# A nanobody interface with an Agenet domain-containing protein

## The starting interface

The starting design is a 117-residue nanobody (VHH) that sits against strands and loops of an Agenet domain-containing protein, using all three CDRs. All structures and binding effects described here come from computational prediction, and none has been measured in the laboratory.

Target sequence, possibly a single domain: MHAPQEQPGPAEHTDATAWSPPEEETRPVFQPVEVRFEDGRWAVGRINAWWQAEDGRLWCRLRVMGDGSEARWLPYDPERVSLLPSHGL

Starting design: QVQLVESGGGLVQSGDSLRLSCTASGRTSSILRYGWYRQAPGKRRELVADIWYDGSTNYADSVKGRFTISRDNTKDTVYLQMNSLKPEDTAVYYCNALSLVTQADYWGKGTQVTVSS

The two are predicted to dock like this:
């Protein structure tokens, strides 16, 4: 068994190339998700906003639960991010 | 992959209420967002209201407090309850669905709403 190594270094928290879409075009939501990582692990997360680019591509503001990490804008990948029921659960 | 059929339009008087329905068929489990848009003659199509997979809703300022979007999970149907209708609400109303899988929008053919003074 091989646990993933420490992932983010301090430099990732200061990455000035982090991108955000125009705020007025985003749509706030509260969407629970499951996230699959490259090493096969799963985590629970939340999408707190959607944005659709002019080319039609969906982007989501995704937060992974349980480690205090901040939400980030990522292209939506249906192979890695699955929507969960949001009502009463 | 998704077909949308609107109904419930018609001619009403100012102050009346009307309920639009839009029934989806096909791959409806993949729909991220349903929306109602409207277009009056000579004007751009505008968003009236939408409802997202998590139940979040948004409304145009011109309809807040008068219109309510909702969804019936058992019938794959989205509704627009329109209260206190005004002549300015006269338009063709279109149902829209955004598919999560294809990331494309699908549109109904529209239903006419006419509000007389």
């Amino acid at each position: 068994m091989h646990a993933p190594q420490e992932q983010p270094g301090p430099a990732e928290h200061t990455d000035a190339t982090a991108w955000s879409p125009p705020e007025e075009e985003t749509r706030p939501v509260f969407q629970p998700v499951e996230v699959r990582f490259e090493d096969g692990r799963w985590a629970v997360g939340r999408i707190n906003a959607w944005w659709q680019a002019e080319d039609g591509r969906l982007w989501c503001r995704l937060r992974v639960m349980g480690d205090g990490s901040e939400a980030r804008w990522l292209p939506y990948d249906p192979e890695r991010v699955s929507l969960l029921p949001s009502h009463g659960l | 992959q998704v077909q949308l059929v609107e109904s419930g339009g018609g001619l009403v008087q100012s102050g009346d209420s009307l309920r639009l329905s839009c029934t989806a068929s096909g791959r409806t489990s993949s729909i991220l967002r349903y929306g109602w848009y409207r277009q009056a003659p000579g004007k751009r199509r505008e968003l009236v209201a939408d409802i997202w997979y998590d139940g979040s809703t948004n409304y145009a300022d011109s309809v807040k407090g008068r219109f309510t979007i909702s969804r019936d999970n058992t019938k794959d149907t989205v509704y627009l309850q329109m209260n206190s209708l005004k002549p300015e609400d006269t338009a063709v109303y279109y149902c829209n669905a955004l598919s999560l899988v294809t990331q494309a929008d699908y549109w109904g053919k529209g239903t006419q709403v006419t509000v007389s003074s």

Numbering is sequential along each chain and follows no antibody scheme. Target residues are labelled as such, and all others belong to the binder.

In CDR1, Leu32 rests on target Trp50 and Leu58. In CDR2, Trp52 lies across target Arg27, Val29 and Trp50, Tyr53 meets target Gln31 and Leu83, and Ser56 touches target Val29. Asp54 lies along target Val29, Phe30 and Gln31 and hydrogen bonds to the backbone of that phenylalanine.

In CDR3, Leu98 contacts target Gln52, and Leu100 sits against target Trp50, Tyr76 and Leu83. Gln103 makes a backbone hydrogen bond with target Gln52, and it both rests on target Leu58 and bonds to its backbone.

Each round mutates the template, meaning the best design so far.

## CDR2 and the target segment Val29 to Gln31

Round 1 combines Tyr53→Phe, Asp54→Ala and Gly55→Asn, and predicted recognition of the target is far poorer. The variant has no reliable placement. It loses a hydroxyl at 53 and the carboxylate beside target Phe30, and gains a side chain at 55, where glycine makes no steady contact. These effects cannot be separated.

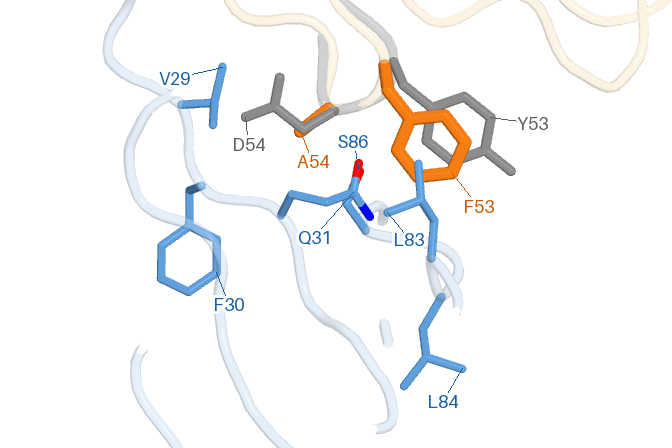
Tyr53→Phe and Asp54→Ala are overlaid on the template pose, with old side chains gray, new ones orange, and target Val29, Phe30, Gln31 and Leu83 blue. Only one of the repeated predictions is pictured each time, with dashes for its possible hydrogen bonds; a bond that most other predictions lack is treated as absent in the text.

Round 2 brings Leu32→Phe, Tyr53→Leu and Asp54→Glu, and predicted binding is sharply down. No dependable complex emerges. A ring added near target Trp50, a ring removed near target Leu83 and a longer acid are all possible causes.

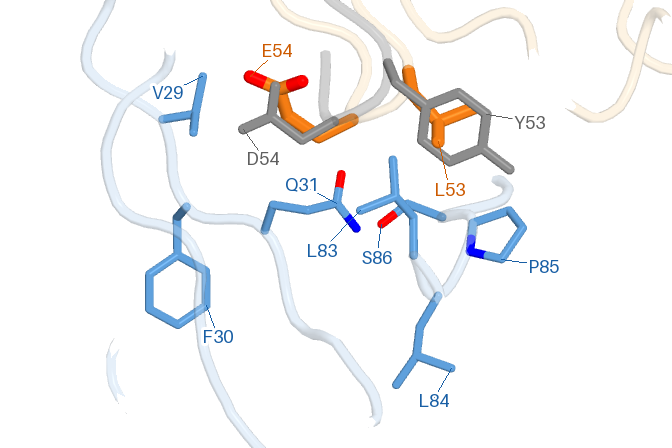
Asp54→Glu and Tyr53→Leu appear with target Val29, Phe30, Gln31 and Leu83.

In round 3, Asp54→Glu alone seems inconsequential for modelled binding. Glutamate keeps the contacts with target Val29 to Gln31 and the bond to the target Phe30 backbone, so the site appears to accommodate an extra methylene. This points to the other two mutations as the problem in round 2. The template is unchanged.

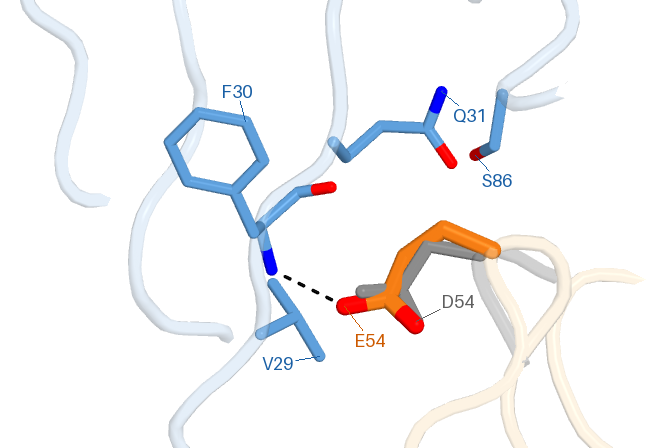
Asp54→Glu is shown beside target Val29, Phe30, Gln31 and Ser86.

Against the template, the round 4 set of Tyr53→Phe, Asn58→Pro and Leu98→Ile greatly lowers predicted affinity. The binder's position becomes uncertain. Asn58 only grazes target Arg27, but proline could distort the local backbone, and branched isoleucine could fit differently against target Gln52. Neither possibility is tested separately.

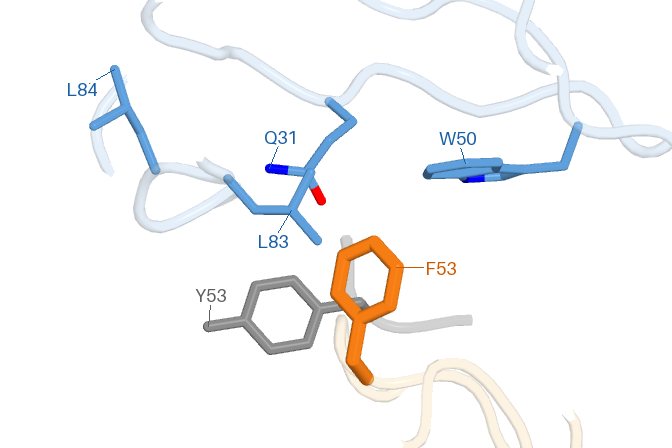
Tyr53→Phe is shown with target Gln31, Trp50 and Leu83.

## The surface around target Trp50 and Leu58

In the Leu32→Tyr variant of round 5, computed recognition is far poorer. Leucine's fit on target Trp50 and Leu58 gives way to no trustworthy arrangement, suggesting that tyrosine is too bulky or the wrong shape.

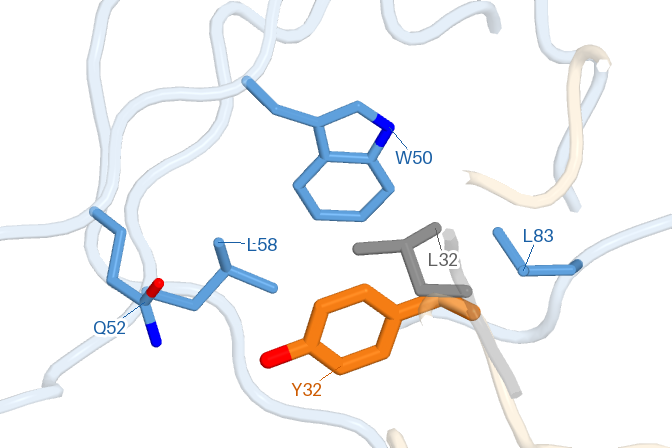
Leu32→Tyr is drawn with target Trp50, Gln52, Leu58 and Leu83.

For Leu32→Phe in round 6, the prediction is that binding falls steeply. Again the complex is unresolved. Since phenylalanine has no hydroxyl, the rigid ring shared with tyrosine is the likelier obstacle beside target Trp50. This mutation alone could account for round 2.

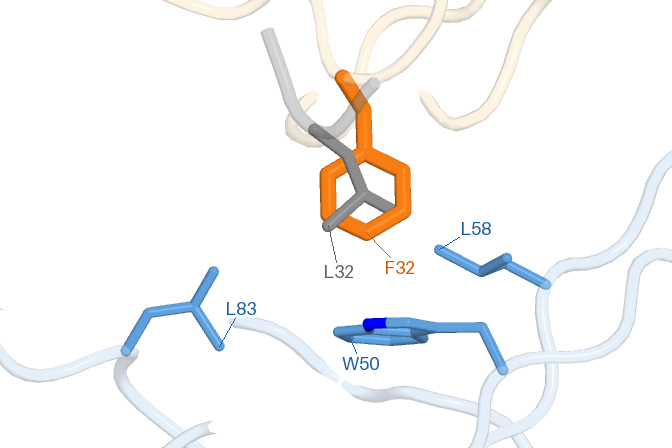
Leu32→Phe is drawn with target Trp50, Leu58 and Leu83.

In round 7, Gln103→Leu appears strongly unfavorable to predicted binding. No credible pose remains. Leucine offers nonpolar surface, but its side chain cannot hydrogen bond to the target Leu58 backbone, a link that plausibly anchors CDR3.

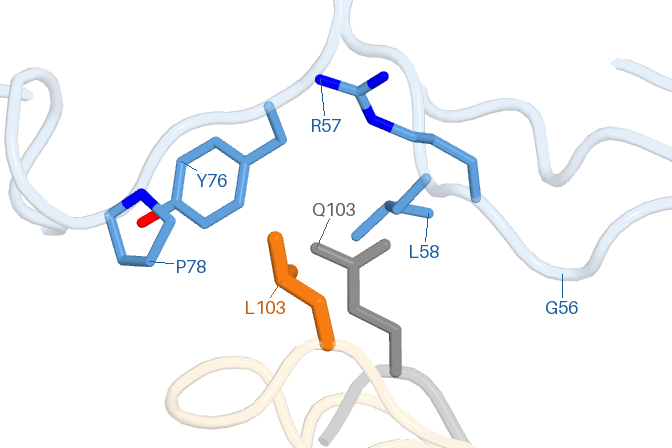
Gln103→Leu appears near target Gly56, Arg57, Leu58 and Tyr76.

## Contacts at target Phe30 and Gln52

Relative to the template, Asp54→Gly in round 8 greatly lowers expected affinity. The variant cannot be placed with confidence. Glycine removes the side chain that lies along target Val29 to Gln31, probably sacrificing the hydrogen bond and loosening the loop.

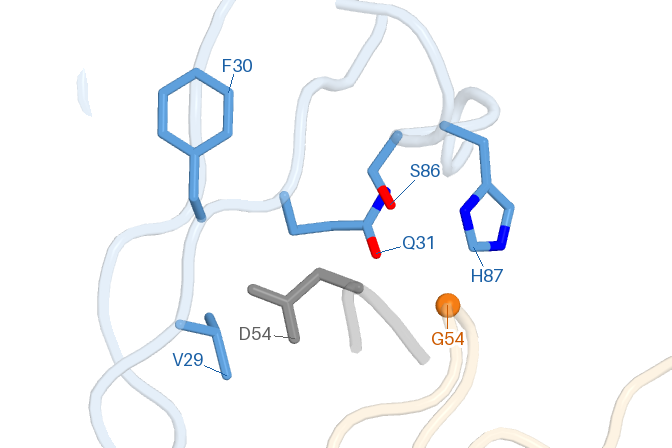
Asp54→Gly is shown with target Val29, Phe30, Gln31 and Ser86.

In the Asp105→Asn variant of round 9, predicted recognition is far better. Aspartate only brushes target Gln52, whereas asparagine hydrogen bonds to it. The amide is similar in size but uncharged, and can donate as well as accept a hydrogen bond, which may suit a glutamine partner. This variant becomes the template.

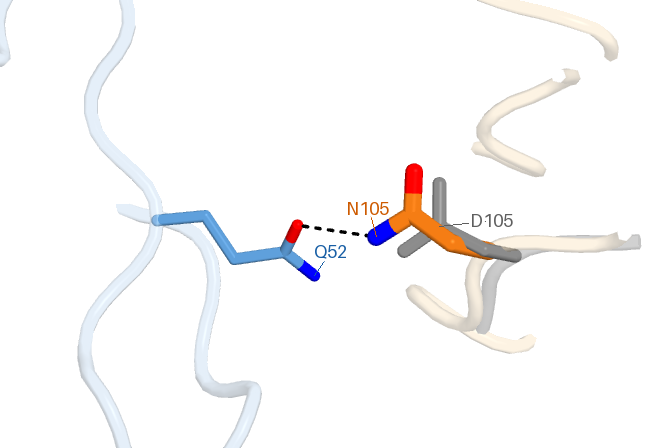
Asp105→Asn is shown next to target Gln52.

## CDR2 and CDR3 across the binding face

Round 10 introduces Trp52→Ser, Leu100→Ser and Gln103→Ser, and computed binding is sharply down. No reliable complex forms in the model. Serine is probably too small to replace the packing of Trp52 and Leu100 around target Trp50, or the reach of Gln103 to target Leu58, although the share of each is unknown.

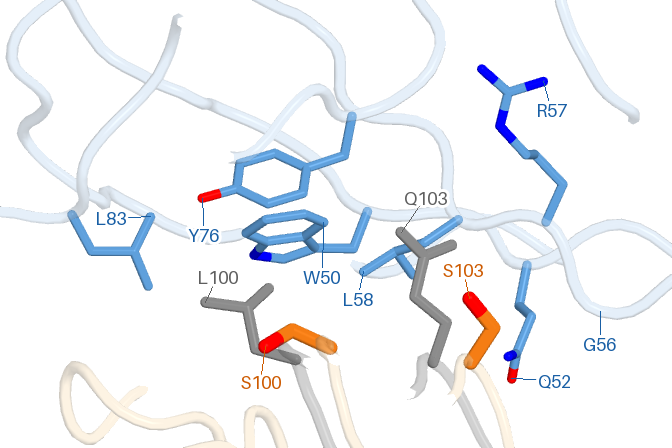
Gln103→Ser and Leu100→Ser are overlaid on the template pose near target Trp50, Gln52, Leu58 and Tyr76.

In round 11, Asp54→Glu, Ser56→Thr and Ser99→Asp together seem favorable to predicted binding. Glu54 keeps the contacts of aspartate and adds a backbone hydrogen bond with target Ser86. Thr56 only skims target Pro28 to Phe30, where serine rests on target Val29, and position 99 has no steady contact before or after. Elsewhere, Tyr53 regains its starting contact with target Gln31, while Leu32 loses target Leu58. The new bond may help, but Asp54→Glu alone is neutral in round 3, so no single mutation earns the credit. All three enter the template.

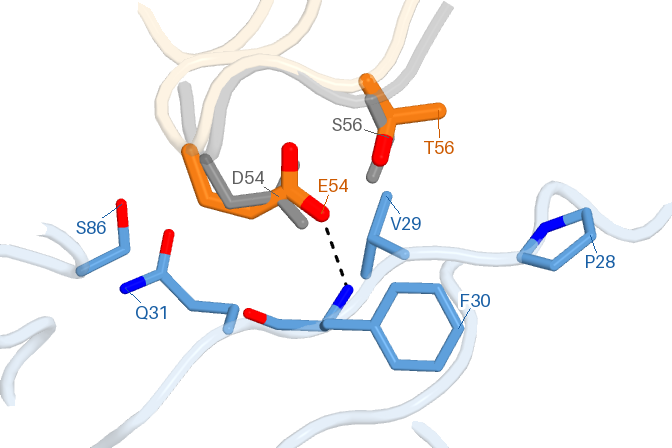
Asp54→Glu and Ser56→Thr appear with target Pro28 to Gln31 and Ser86.

From this baseline, Glu54→Ser, Thr56→Pro and Asn105→Asp in round 12 greatly lower modelled affinity. The pose is no longer dependable. The set removes the acid beside target Phe30, constrains the CDR2 backbone and takes away the amide that bonds to target Gln52, any of which could contribute.

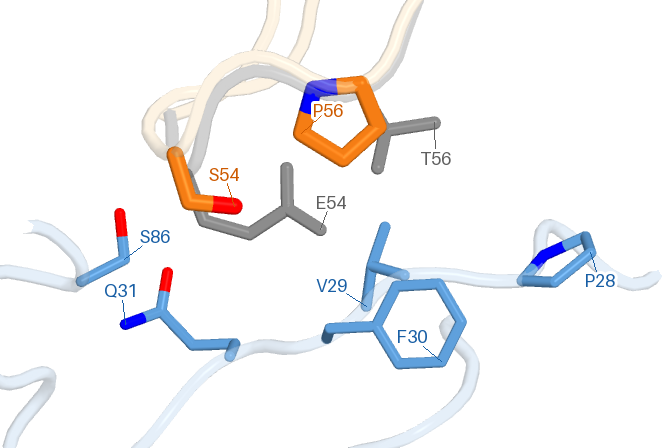
Glu54→Ser and Thr56→Pro are overlaid on the template pose beside target Pro28 to Gln31 and Ser86.

## The surface around target Tyr76 and Leu83

In the Tyr53→Phe variant of round 13, predicted recognition is intact. Phenylalanine meets target Gln31 and Leu83 as tyrosine does, so the hydroxyl appears dispensable, and the losses in rounds 1 and 4 more likely involve the accompanying mutations. The template keeps Tyr53.

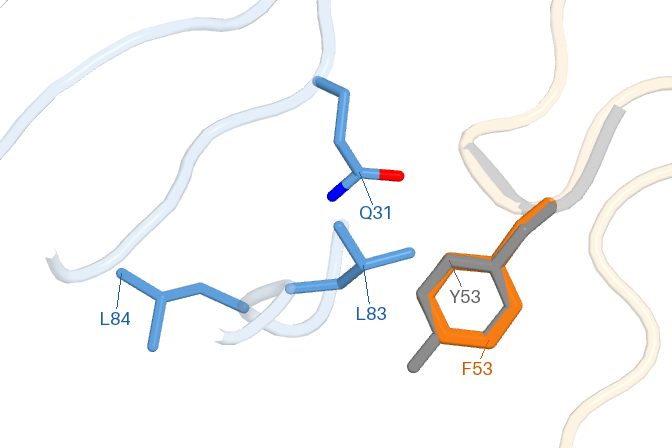
Tyr53→Phe is drawn with target Gln31, Leu83 and Leu84.

For Leu100→Arg in round 14, the prediction is that binding goes up. Arginine gives up leucine's contact with target Trp50, stays against target Tyr76 and Leu83, and adds a hydrogen bond to that tyrosine. Gln103 also gains a bond to the target Tyr76 backbone. Arginine's aliphatic stem probably preserves packing while its tip supplies a polar contact. Arg100 joins the template.

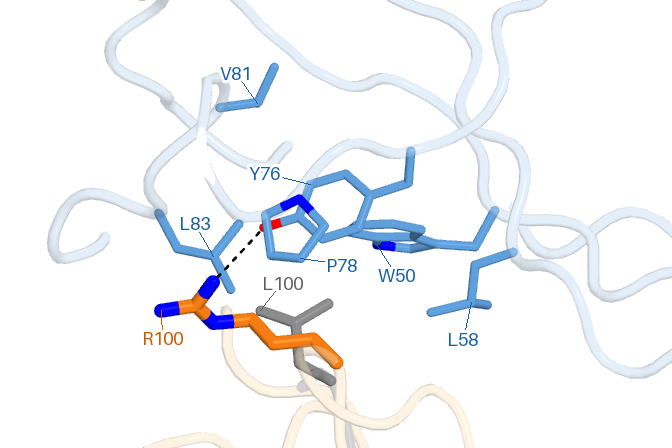
Leu100→Arg is drawn with target Trp50, Leu58, Tyr76 and Leu83.

In round 15, the reversions Glu54→Asp, Thr56→Ser and Arg100→Leu appear unfavorable to computed binding. Asp54 holds the same contacts as glutamate, Ser56 returns to target Val29, and Leu100 recovers target Trp50. However, the bonds from positions 100 and 103 to target Tyr76 both disappear, a likely cause given round 14. The template stands.

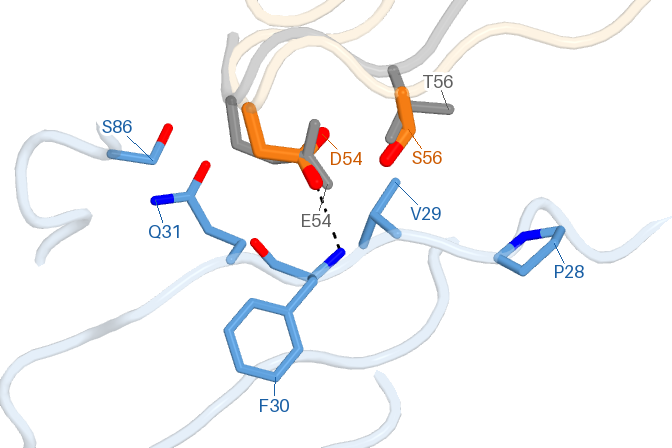
Glu54→Asp and Thr56→Ser appear with target Pro28 to Gln31 and Ser86.

## Contacts at target Leu58, Phe30 and Gln31

Compared with the template, Leu32→His, Glu54→Ser and Gln103→Glu in round 16 greatly lower predicted affinity. No convincing pose is found. Histidine puts a ring beside target Trp50, and serine removes the acid at 54. Glutamate at 103 lacks the amide donor that probably serves the backbones of target Leu58 and Tyr76. The individual costs remain unresolved.

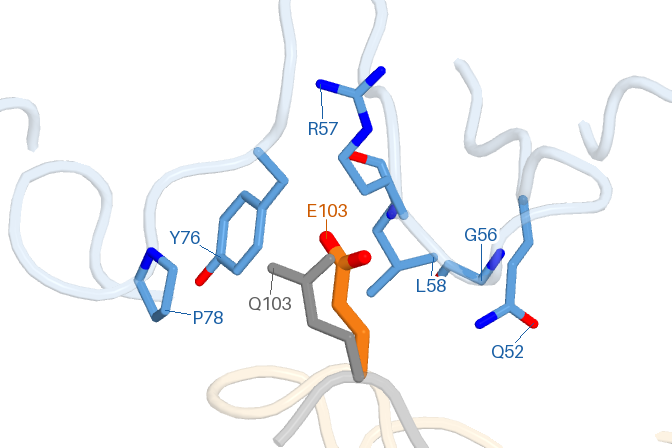
Gln103→Glu is overlaid on the template pose near target Gln52, Leu58 and Tyr76.

In the Glu54→Arg variant of round 17, modelled recognition is far poorer. Its placement is uncertain. A carboxylate can accept a hydrogen bond from the target Phe30 backbone, and the longer, positively charged arginine side chain presumably cannot fill that role.

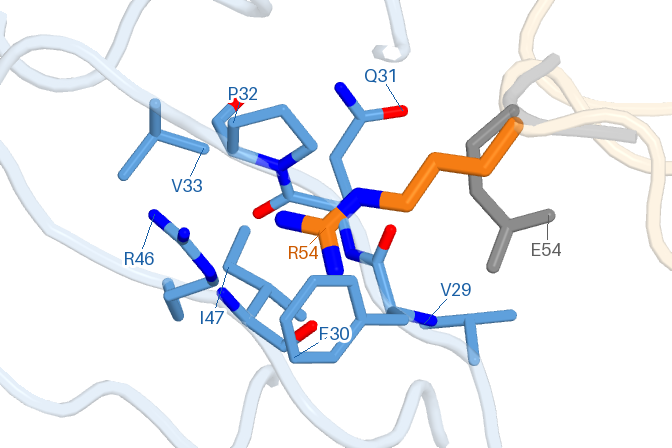
Glu54→Arg is overlaid on the template pose near target Val29 to Val33, Arg46 and Ile47.

Round 18 tests Tyr53→Gln, and predicted binding is far down. No firm pose replaces the packing on target Gln31 and Leu83. Since phenylalanine is tolerated, the aromatic ring seems to be what matters here.

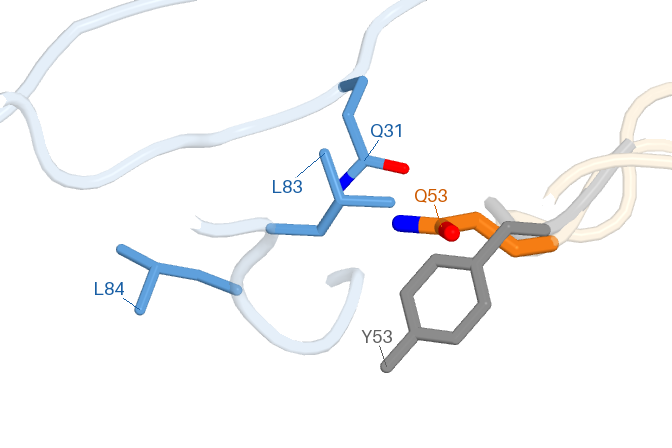
Tyr53→Gln is overlaid on the template pose beside target Gln31, Leu83 and Leu84.

In round 19, Glu54→Tyr seems strongly unfavorable to expected binding. The model gives no reliable complex. A bulky neutral ring apparently cannot replace the acid along target Val29 to Gln31, in keeping with the other nonacidic residues tried there.

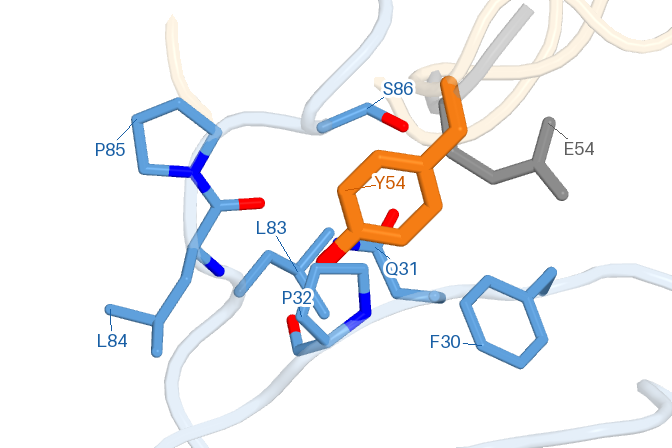
Glu54→Tyr is overlaid on the template pose near target Phe30, Gln31 and Leu83 to Ser86.

## The whole interface

The best design is the round 14 variant, carrying Asp54→Glu, Ser56→Thr, Ser99→Asp, Leu100→Arg and Asp105→Asn. Its complex is modelled with confidence, and its predicted binding is far better than that of the starting design.

Final design: QVQLVESGGGLVQSGDSLRLSCTASGRTSSILRYGWYRQAPGKRRELVADIWYEGTTNYADSVKGRFTISRDNTKDTVYLQMNSLKPEDTAVYYCNALDRVTQANYWGKGTQVTVSS

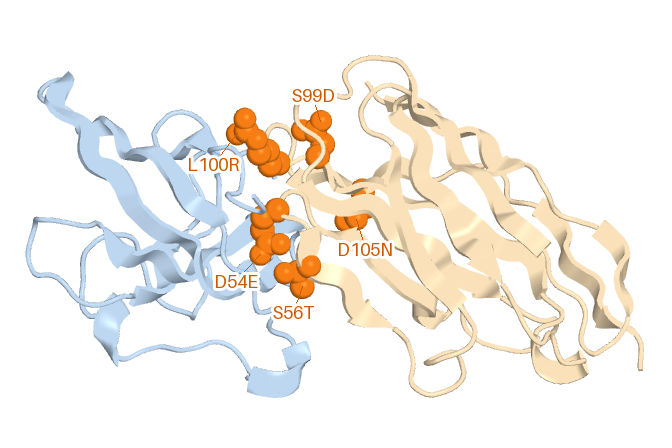
The final complex shows the target in pale blue and the binder in pale orange, with side chains that differ from the start as orange spheres.

The predictions favor closely fitted nonpolar contacts supported by specific hydrogen bonds. Leu32 and Trp52 cover target Trp50, although Trp52 is never mutated alone, and an aromatic residue at 53, tyrosine or phenylalanine, covers target Gln31 and Leu83. The preferred polar partners are aspartate or glutamate at 54 for the target Phe30 backbone, arginine at 100 for target Tyr76, glutamine at 103 for the backbones of target Leu58 and Tyr76, and asparagine at 105 for target Gln52.

The predictions disfavor rings at 32, glutamine at 53, nonacidic residues at 54, loss of the amide at 103 and aspartate at 105. The prolines at 56 and 58 and the serines at 52 and 100 are suspect, but occur only in combinations. Arg33 lies close to the like-charged target Arg27 in the final model, a possible liability that no round tests.